A phenylalanine flanked by leucines, with an aspartate on the loop beside it, marked the binding site on the target, the Helicobacter flagellar assembly factor FliW. All structures and binding outcomes described here were computed, and none was measured in an experiment.

Target sequence: MLYDLKAPILGFENITQVRFEKIDTLFSKISSPDGGFVMTLVNPYALREYSFSVPKYVELLLELDKDSNVEVYCVVVLQKNLEDSMVNFLAPLIFNPQNHTAAQIALSMMDYPDFGVKETLKSFVKQEVGA

Starting minibinder, 88 residues: SRKEEIKKRIEELMDYLVENREKGDEEKFEEILDEIEELVDEYDPSDKFGLLALLIMAKKIIRMKGMPESVRERMRKIMNKLREKLNR

In silico complex, binder last:
């Protein structure tokens, strides 16, 4: 599904549209229409307790109201060993499927200090002994 | 593809356990878990993304409130199989 980016993805400001494809319950991907840009996303709610207040400017950009059903994903910074990959919880992408708009936001580490802790995907798949 | 079908089927079976955890039929749950285990045994160990996704989902099931202990025990064994494949 093709989405208009109303605020750019950090480091890829020339990309104004992305095609979203859900892969499974954890991973999704976005790509530019020409296929030259591809980025892997994760569902942050599958990994941890995750919530944040959507900034007012994003609400305006995406035309959000109280009835909007937004979808939220975080970028995975992929590594050669996939388990060493990291998730950027401070910069979620918000998708409005009703009008096909999306934006990446920058959350403040001062407001969300736990989102700045560097954790790899490996840490989220560990099972506690005797749980 | 066959890989995508196996992953999707496992996810559907795990969703069943979650949705029916408090009102499920014990015999049905055993059938579901048997099928998950068979599909995990078939799962391509080179699909690291899929293995991680299934591990996260298994961990969620193990920790979910209202999940029968017998399901949790079987899912821990399935999670160990998934981890072993991830490390190949």
């Amino acid at each position: 599904m093709l989405y208009d980016l109303k605020a750019p993805i950090l480091g890829f400001e020339n990309i104004t549209q992305v095609r979203f494809e859900k892969i499974d319950t954890l991973f999704s991907k976005i790509s530019s229409p020409d296929g030259g840009f591809v980025m892997t996303l994760v569902n942050p709610y599958a990994l941890r307790e995750y919530s944040f207040s959507v900034p007012k400017y994003v609400e305006l950009l995406l035309e959000l109201d109280k009835d909007s059903n937004v979808e939220v994903y975080c970028v995975v910074v992929l590594q050669k060993n996939l388990e060493d990959s990291m998730v950027n919880f401070l910069a979620p992408l918000i998708f409005n499927p009703q009008n096909h708009t999306a934006a990446q936001i920058a959350l403040s580490m001062m407001d969300y200090p736990d989102f700045g802790v560097k954790e790899t995907l490996k840490s989220f798949v560990k099972q506690e002994v005797g749980a | 593809s066959r890989k995508e079908e196996i992953k999707k089927r496992i996810e559907e079976l795990m969703d069943y356990l979650v949705e029916n955890r408090e009102k499920g039929d014990e015999e049905k749950f055993e059938e579901i878990l048997d099928e998950i285990e068979e599909l995990v045994d078939e799962y391509d160990p080179s699909d690291k993304f899929g293995l991680l996704a299934l591990l996260i989902m298994a961990k969620k099931i193990i920790r979910m409130k209202g999940m029968p202990e017998s399901v949790r025990e079987r899912m821990r064994k399935i999670m160990n199989k998934l981890r072993e494949k991830l490390n190949r």

Initially, binder helix 3 laid Phe49, Leu52 and Ile56 against a nonpolar surface that included target Leu26, Phe27, Leu82 and Val125. Helix 1 approached target Asp24, and helix 4 met target Glu83 and Gln127. Each variant was made from, and compared with, the best design so far, called the current lead.

## Variant 1: positions 52 and 56

As far as binding the target went, mutating leucine 52 to methionine and isoleucine 56 to valine was predicted to be highly beneficial. Met52 kept target Leu82 and Val125 and also reached Phe27, Glu83 and Leu121, perhaps because methionine is longer and more flexible. The smaller Val56 gave up target Leu47 and Phe124. Both mutations were carried forward.

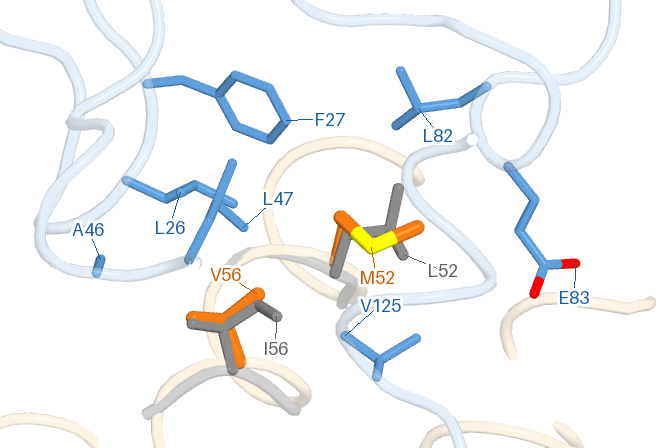
Leucine 52 to methionine and isoleucine 56 to valine, with old side chains gray, new ones orange, and target residues, including Phe27 and Val125, blue. Dashes in these pictures mark polar contacts in a single prediction; a bond that most other predictions lack is treated as absent in the text.

## Variant 2: position 53

In the alanine 53 to valine variant, the predicted interaction was greatly weakened. This helix 3 residue traded target Leu26 for Asp24 and Phe27, while binder Val56 lost target Val125. The branched side chain probably crowded a close fit, and alanine stayed.

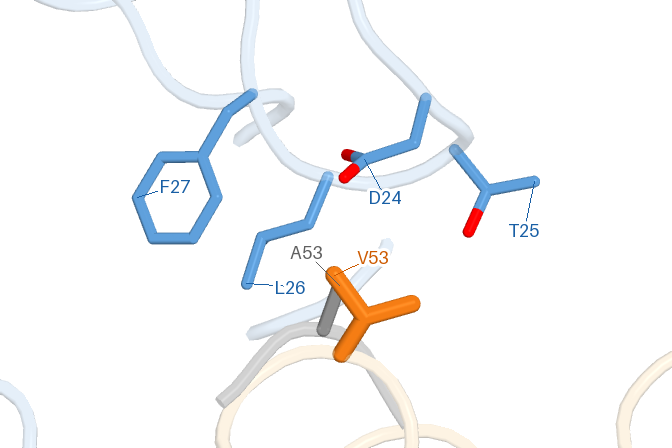
Alanine 53 to valine, beside target Asp24, Leu26 and Phe27.

## Variant 3: position 52

With methionine 52 changed to glutamate, the binder was expected to bind far worse. Methionine had lain against target Phe27, Leu82, Leu121 and Val125, whereas this variant could not be placed reliably. Burying a charge among such nonpolar groups was probably too costly.

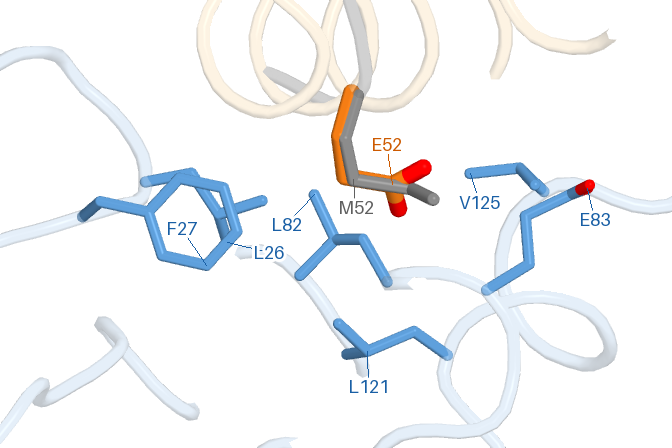
Methionine 52 to glutamate, overlaid on the earlier pose near target Phe27, Leu82 and Val125.

## Variant 4: position 11

For binding, glutamate 11 to glutamine was predicted to be neutral. The mutation removed a negative charge on helix 1 near target Asp24 and left a glancing contact with Thr25. Relieving that apparent repulsion brought no clear benefit, so the current lead stood.

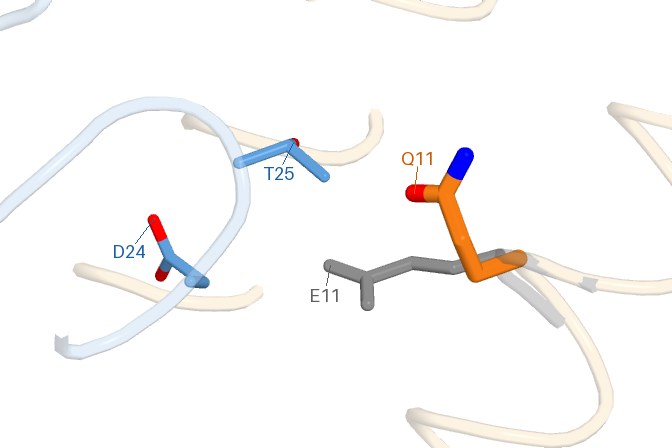
Glutamate 11 to glutamine, near target Asp24 and Thr25.

## Variant 5: position 49

In the phenylalanine 49 to aspartate variant, the modelled interaction was much weaker. The ring had rested on target Phe27, Leu78 and Leu82, and without it no dependable binding arrangement emerged. A short, charged side chain presumably could not cover this oily patch.

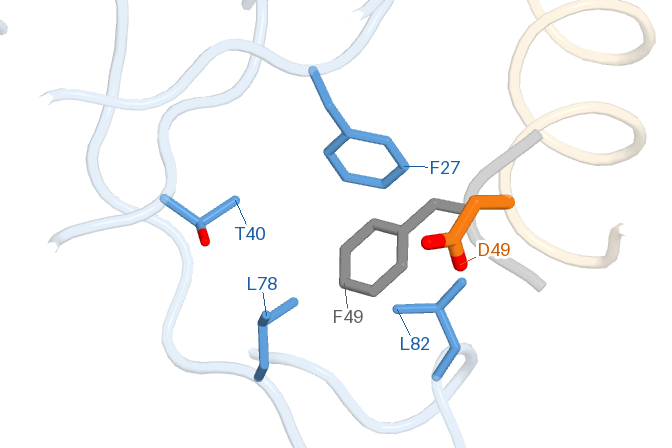
Phenylalanine 49 to aspartate, with target Phe27, Leu78 and Leu82.

## Variant 6: positions 49 and 79

With phenylalanine 49 changed to leucine and methionine 79 to glutamate, the binder was expected to bind worse. Leu49 retained the ring's partners, but Glu79 on helix 4 lost methionine's contacts with target Val125 and Gln127. Binder Met52 and Val56 also lost some packing. Either mutation could have been responsible, and neither was kept.

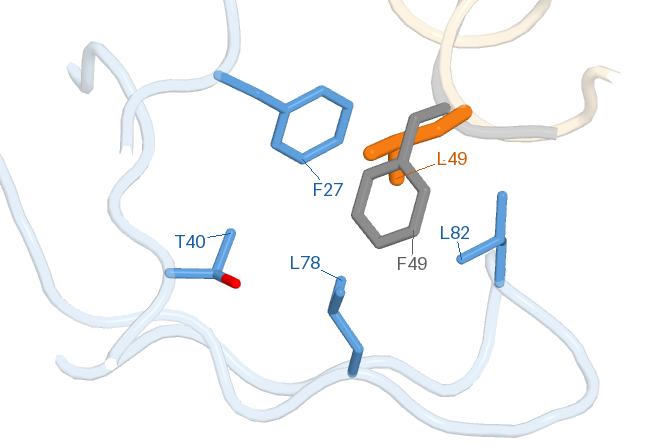
Phenylalanine 49 to leucine, with target Phe27, Leu78 and Leu82.

## Variant 7: position 11

In terms of predicted binding, glutamate 11 to aspartate was beneficial, and it joined the current lead. The shorter acid still sat near the like charge of target Asp24, so its own contacts did not explain the gain. Elsewhere, binder Phe49 reached target Ser85, and binder Ala53 replaced Met52 against target Phe27.

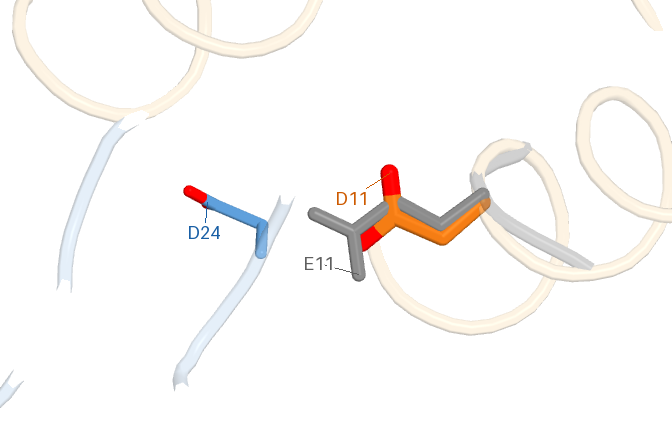
Glutamate 11 to aspartate near target Asp24, with the old binder overlaid on the new pose.

## Variant 8: positions 53 and 63

In the variant combining alanine 53 to tryptophan with arginine 63 to serine, the computed interaction was weakened. Trp53 left target Phe27 for Asp24 and Leu26 and hydrogen-bonded to Thr25. Ser63 lost arginine's contacts with target Val129 and the Gly130 backbone. The binder shifted, possibly to accommodate the large ring, although the two effects could not be separated.

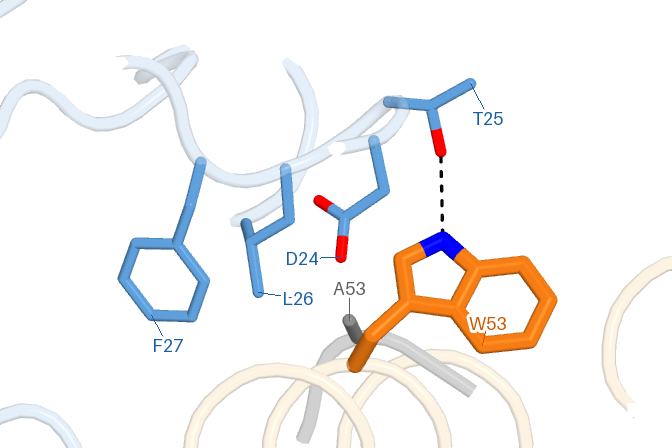
Alanine 53 to tryptophan, beside target Asp24, Thr25 and Leu26.

## Variant 9: positions 48 and 63

With lysine 48 changed to arginine and arginine 63 to histidine, both on helix 3, predicted binding was far worse. Arg48 preserved the salt bridge to target Glu83, but His63 lost target Val129 and Gly130 and only grazed Glu128. The binder moved, and its Phe49 lost target Ser85 and Leu121. Neither mutation was adopted.

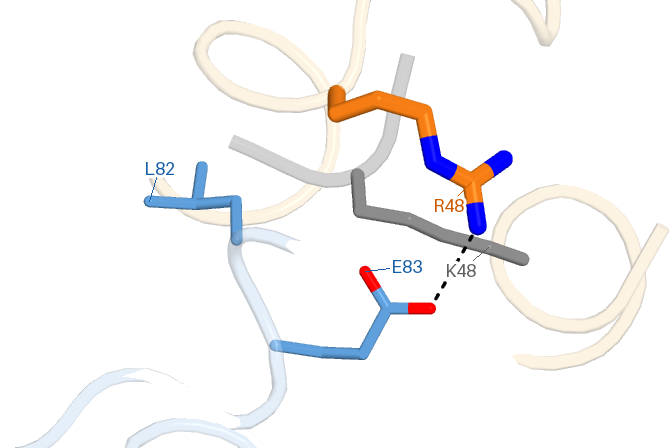
Lysine 48 to arginine, near target Leu82 and Glu83.

## Variant 10: position 79

As for binding the target, methionine 79 to lysine was predicted to be beneficial. In the current lead, methionine had no lasting partner, whereas lysine formed a salt bridge with target Glu128. A long, positive side chain seemed to suit this acidic loop residue, and Lys79 was carried forward.

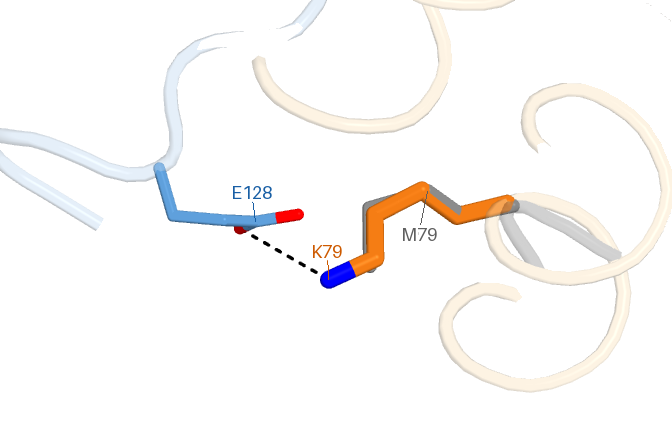
Methionine 79 to lysine, with target Glu128.

## Variant 11: positions 52 and 53

In the variant pairing methionine 52 to isoleucine with alanine 53 to leucine, the predicted interaction was severely weakened. Met52 had touched target Leu121, Lys122 and Val125, and Ala53 target Phe27, but the new complex could not be modelled with confidence. Both replacements were nonpolar, suggesting a problem of shape at one or both positions.

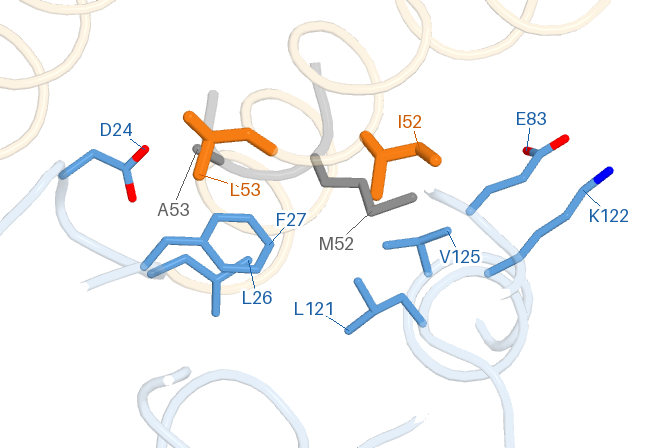
Methionine 52 to isoleucine and alanine 53 to leucine, near target Phe27, Leu121 and Val125.

## Variant 12: positions 53 and 59

With alanine 53 changed to glutamate and lysine 59 to methionine, the binder was expected to bind much worse. Glu53 hydrogen-bonded to target Thr25 but brought a negative charge close to Asp24. Met59 still touched target Val125 and Gln127, yet could not donate lysine's hydrogen bonds to their backbone. The binder shifted, and either mutation may have contributed.

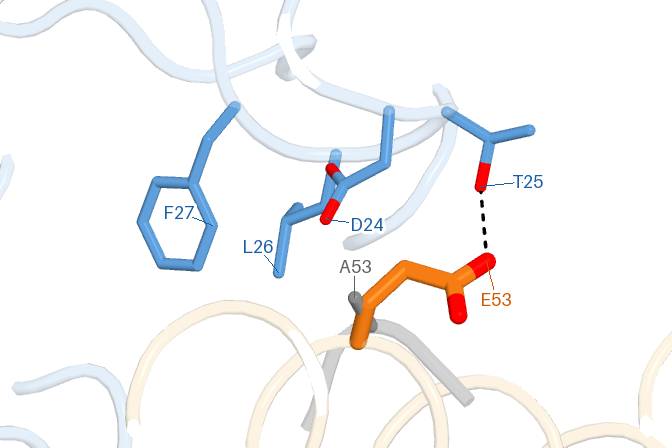
Alanine 53 to glutamate, beside target Asp24, Thr25 and Leu26.

## Variant 13: position 60

For predicted binding, lysine 60 to alanine was highly detrimental. This helix 3 lysine had only brushed target Thr25, yet its removal left the binder's placement uncertain. The contacts did not account for so large an effect, and lysine stayed.

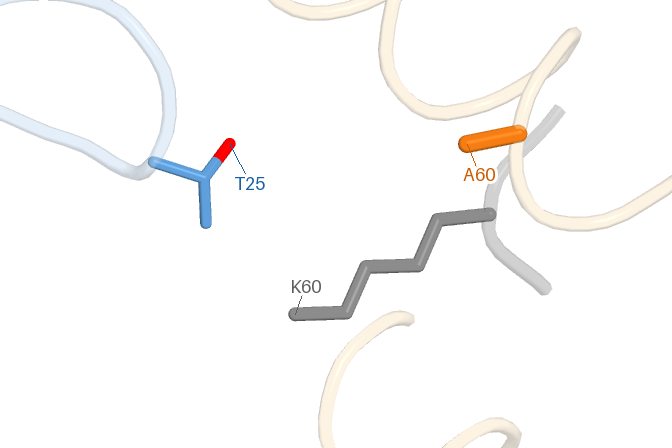
Lysine 60 to alanine, near target Thr25.

## Variant 14: positions 49 and 52

In the variant combining phenylalanine 49 to isoleucine with methionine 52 to leucine, the modelled interaction was weakened. Ile49 held target Phe27, Leu78 and Leu82 but lost Val76, Ser85 and Leu121. Leu52 exchanged target Lys122 and Val125 for Leu26. Shorter reach at either position may have been the cause.

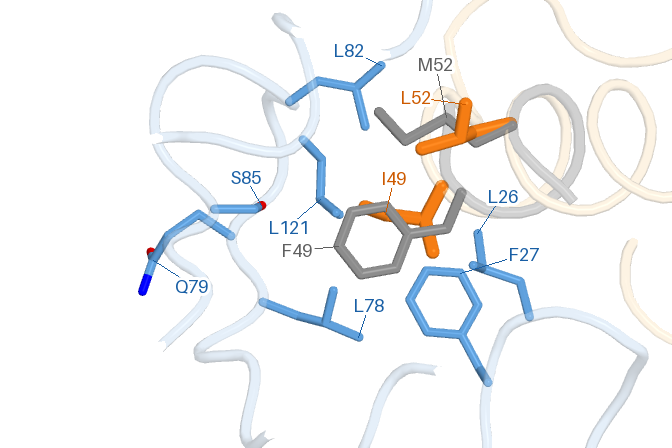
Phenylalanine 49 to isoleucine and methionine 52 to leucine, among target Phe27, Leu82 and Leu121.

## Variant 15: position 49

With phenylalanine 49 again changed to aspartate, now alongside Asp11 and Lys79, predicted binding was far worse. The ring's partners had grown to include target Val76, Ser85 and Leu121, and once more aspartate gave no trustworthy complex. The intervening gains had apparently not made a charge tolerable here.

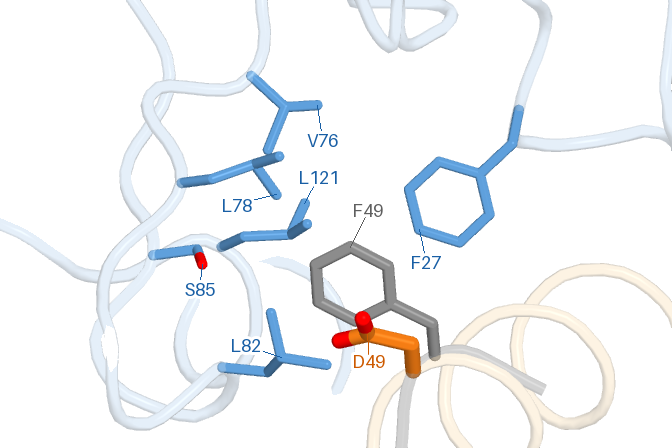
Phenylalanine 49 to aspartate, overlaid on the earlier pose among target Phe27, Val76 and Leu121.

## Variant 16: position 48

As far as binding went, lysine 48 to tyrosine was predicted to be detrimental. Tyrosine kept target Glu83 and added Leu82 and Val125, but binder Met52 lost target Lys122 and binder Ala53 lost target Phe27. The ring seemed to gain its contacts at its neighbours' expense.

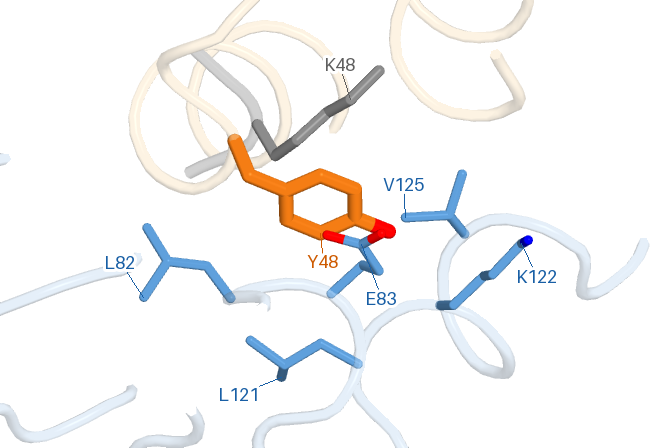
Lysine 48 to tyrosine, near target Leu82, Glu83 and Val125.

## Variant 17: position 49

In the phenylalanine 49 to tyrosine variant, the computed interaction was sharply weakened. The ring kept target Phe27 and Leu82 but lost Val76, Leu78, Ser85 and Leu121. Tyrosine adds only a hydroxyl, so the pocket probably lacked room or a polar partner for it.

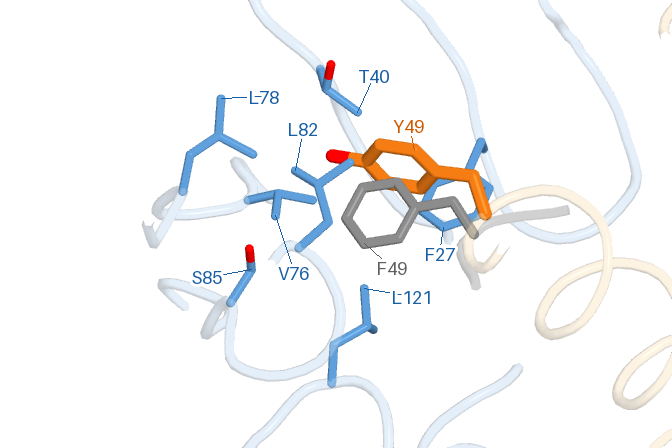
Phenylalanine 49 to tyrosine, among target Phe27, Val76, Leu78 and Leu82.

## Variant 18: position 7

With lysine 7 on helix 1 changed to arginine, the binder was expected to bind worse. Both residues formed a salt bridge with target Asp24, and binder Asp11 no longer lay near that acid. Neither observation explained the decline, and lysine was retained.

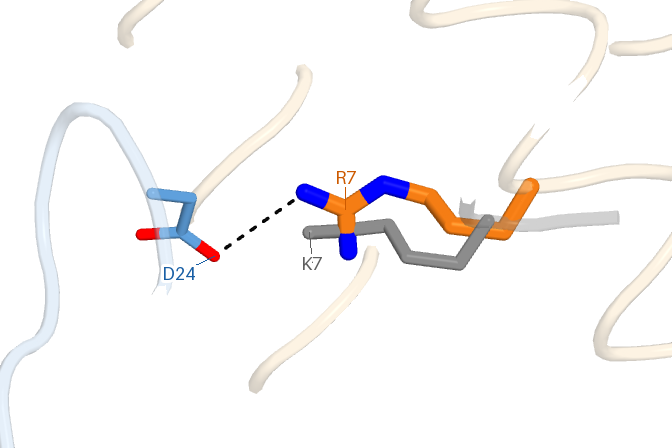
Lysine 7 to arginine, with target Asp24.

## Variant 19: position 56

For binding, valine 56 to isoleucine was predicted to be neutral. Both side chains met target Thr25, Leu26 and Val125, and valine stayed. Because this reversal made little difference, Met52 probably supplied the first variant's gain, although the surrounding sequence had since changed.

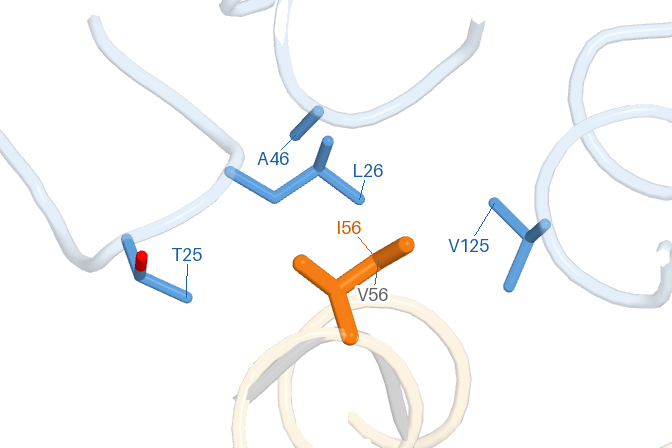
Valine 56 to isoleucine, near target Thr25, Leu26 and Val125.

## The final design

The best design was variant 10, which combined glutamate 11 to aspartate, leucine 52 to methionine, isoleucine 56 to valine and methionine 79 to lysine. Its interface was modelled with confidence, and it was predicted to bind far better than the starting design.

Final sequence: SRKEEIKKRIDELMDYLVENREKGDEEKFEEILDEIEELVDEYDPSDKFGLMALLVMAKKIIRMKGMPESVRERMRKIKNKLREKLNR

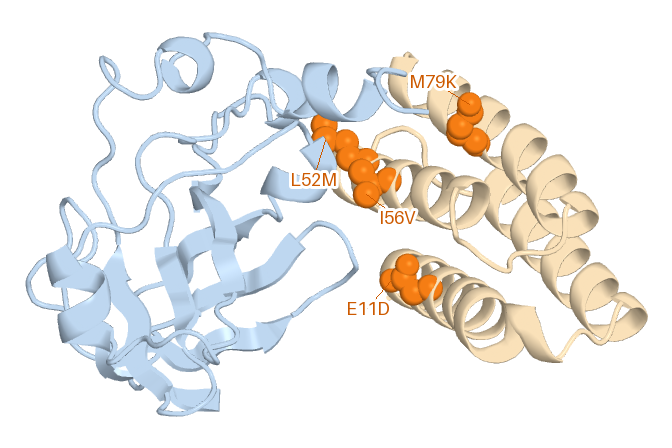
The final complex, with the target pale blue, the binder pale orange and the mutated side chains as orange spheres.

## What FliW wanted from a binder

The predictions favored a nonpolar core on binder helix 3. Position 49 did best as phenylalanine, in the pocket around target Phe27, Leu78 and Leu82, and position 52 as flexible methionine, against target Leu121 and Val125. Position 53 did best as small alanine, while position 56 accepted valine or isoleucine.

Around that core, they favored lysines facing target acids: Lys7 at Asp24, Lys48 at Glu83 and Lys79 at Glu128. Binder Asp11 and Lys60 were preferred for reasons the contacts left unclear. Keeping binder Lys59 and Arg63 also looked prudent, although neither was changed alone.

The changes to avoid were a negative charge at 49 or 52, a hydroxyl on the ring at 49, extra bulk at 53 and tyrosine at 48. Even a conservative swap, or one that added contacts, could lower predicted binding.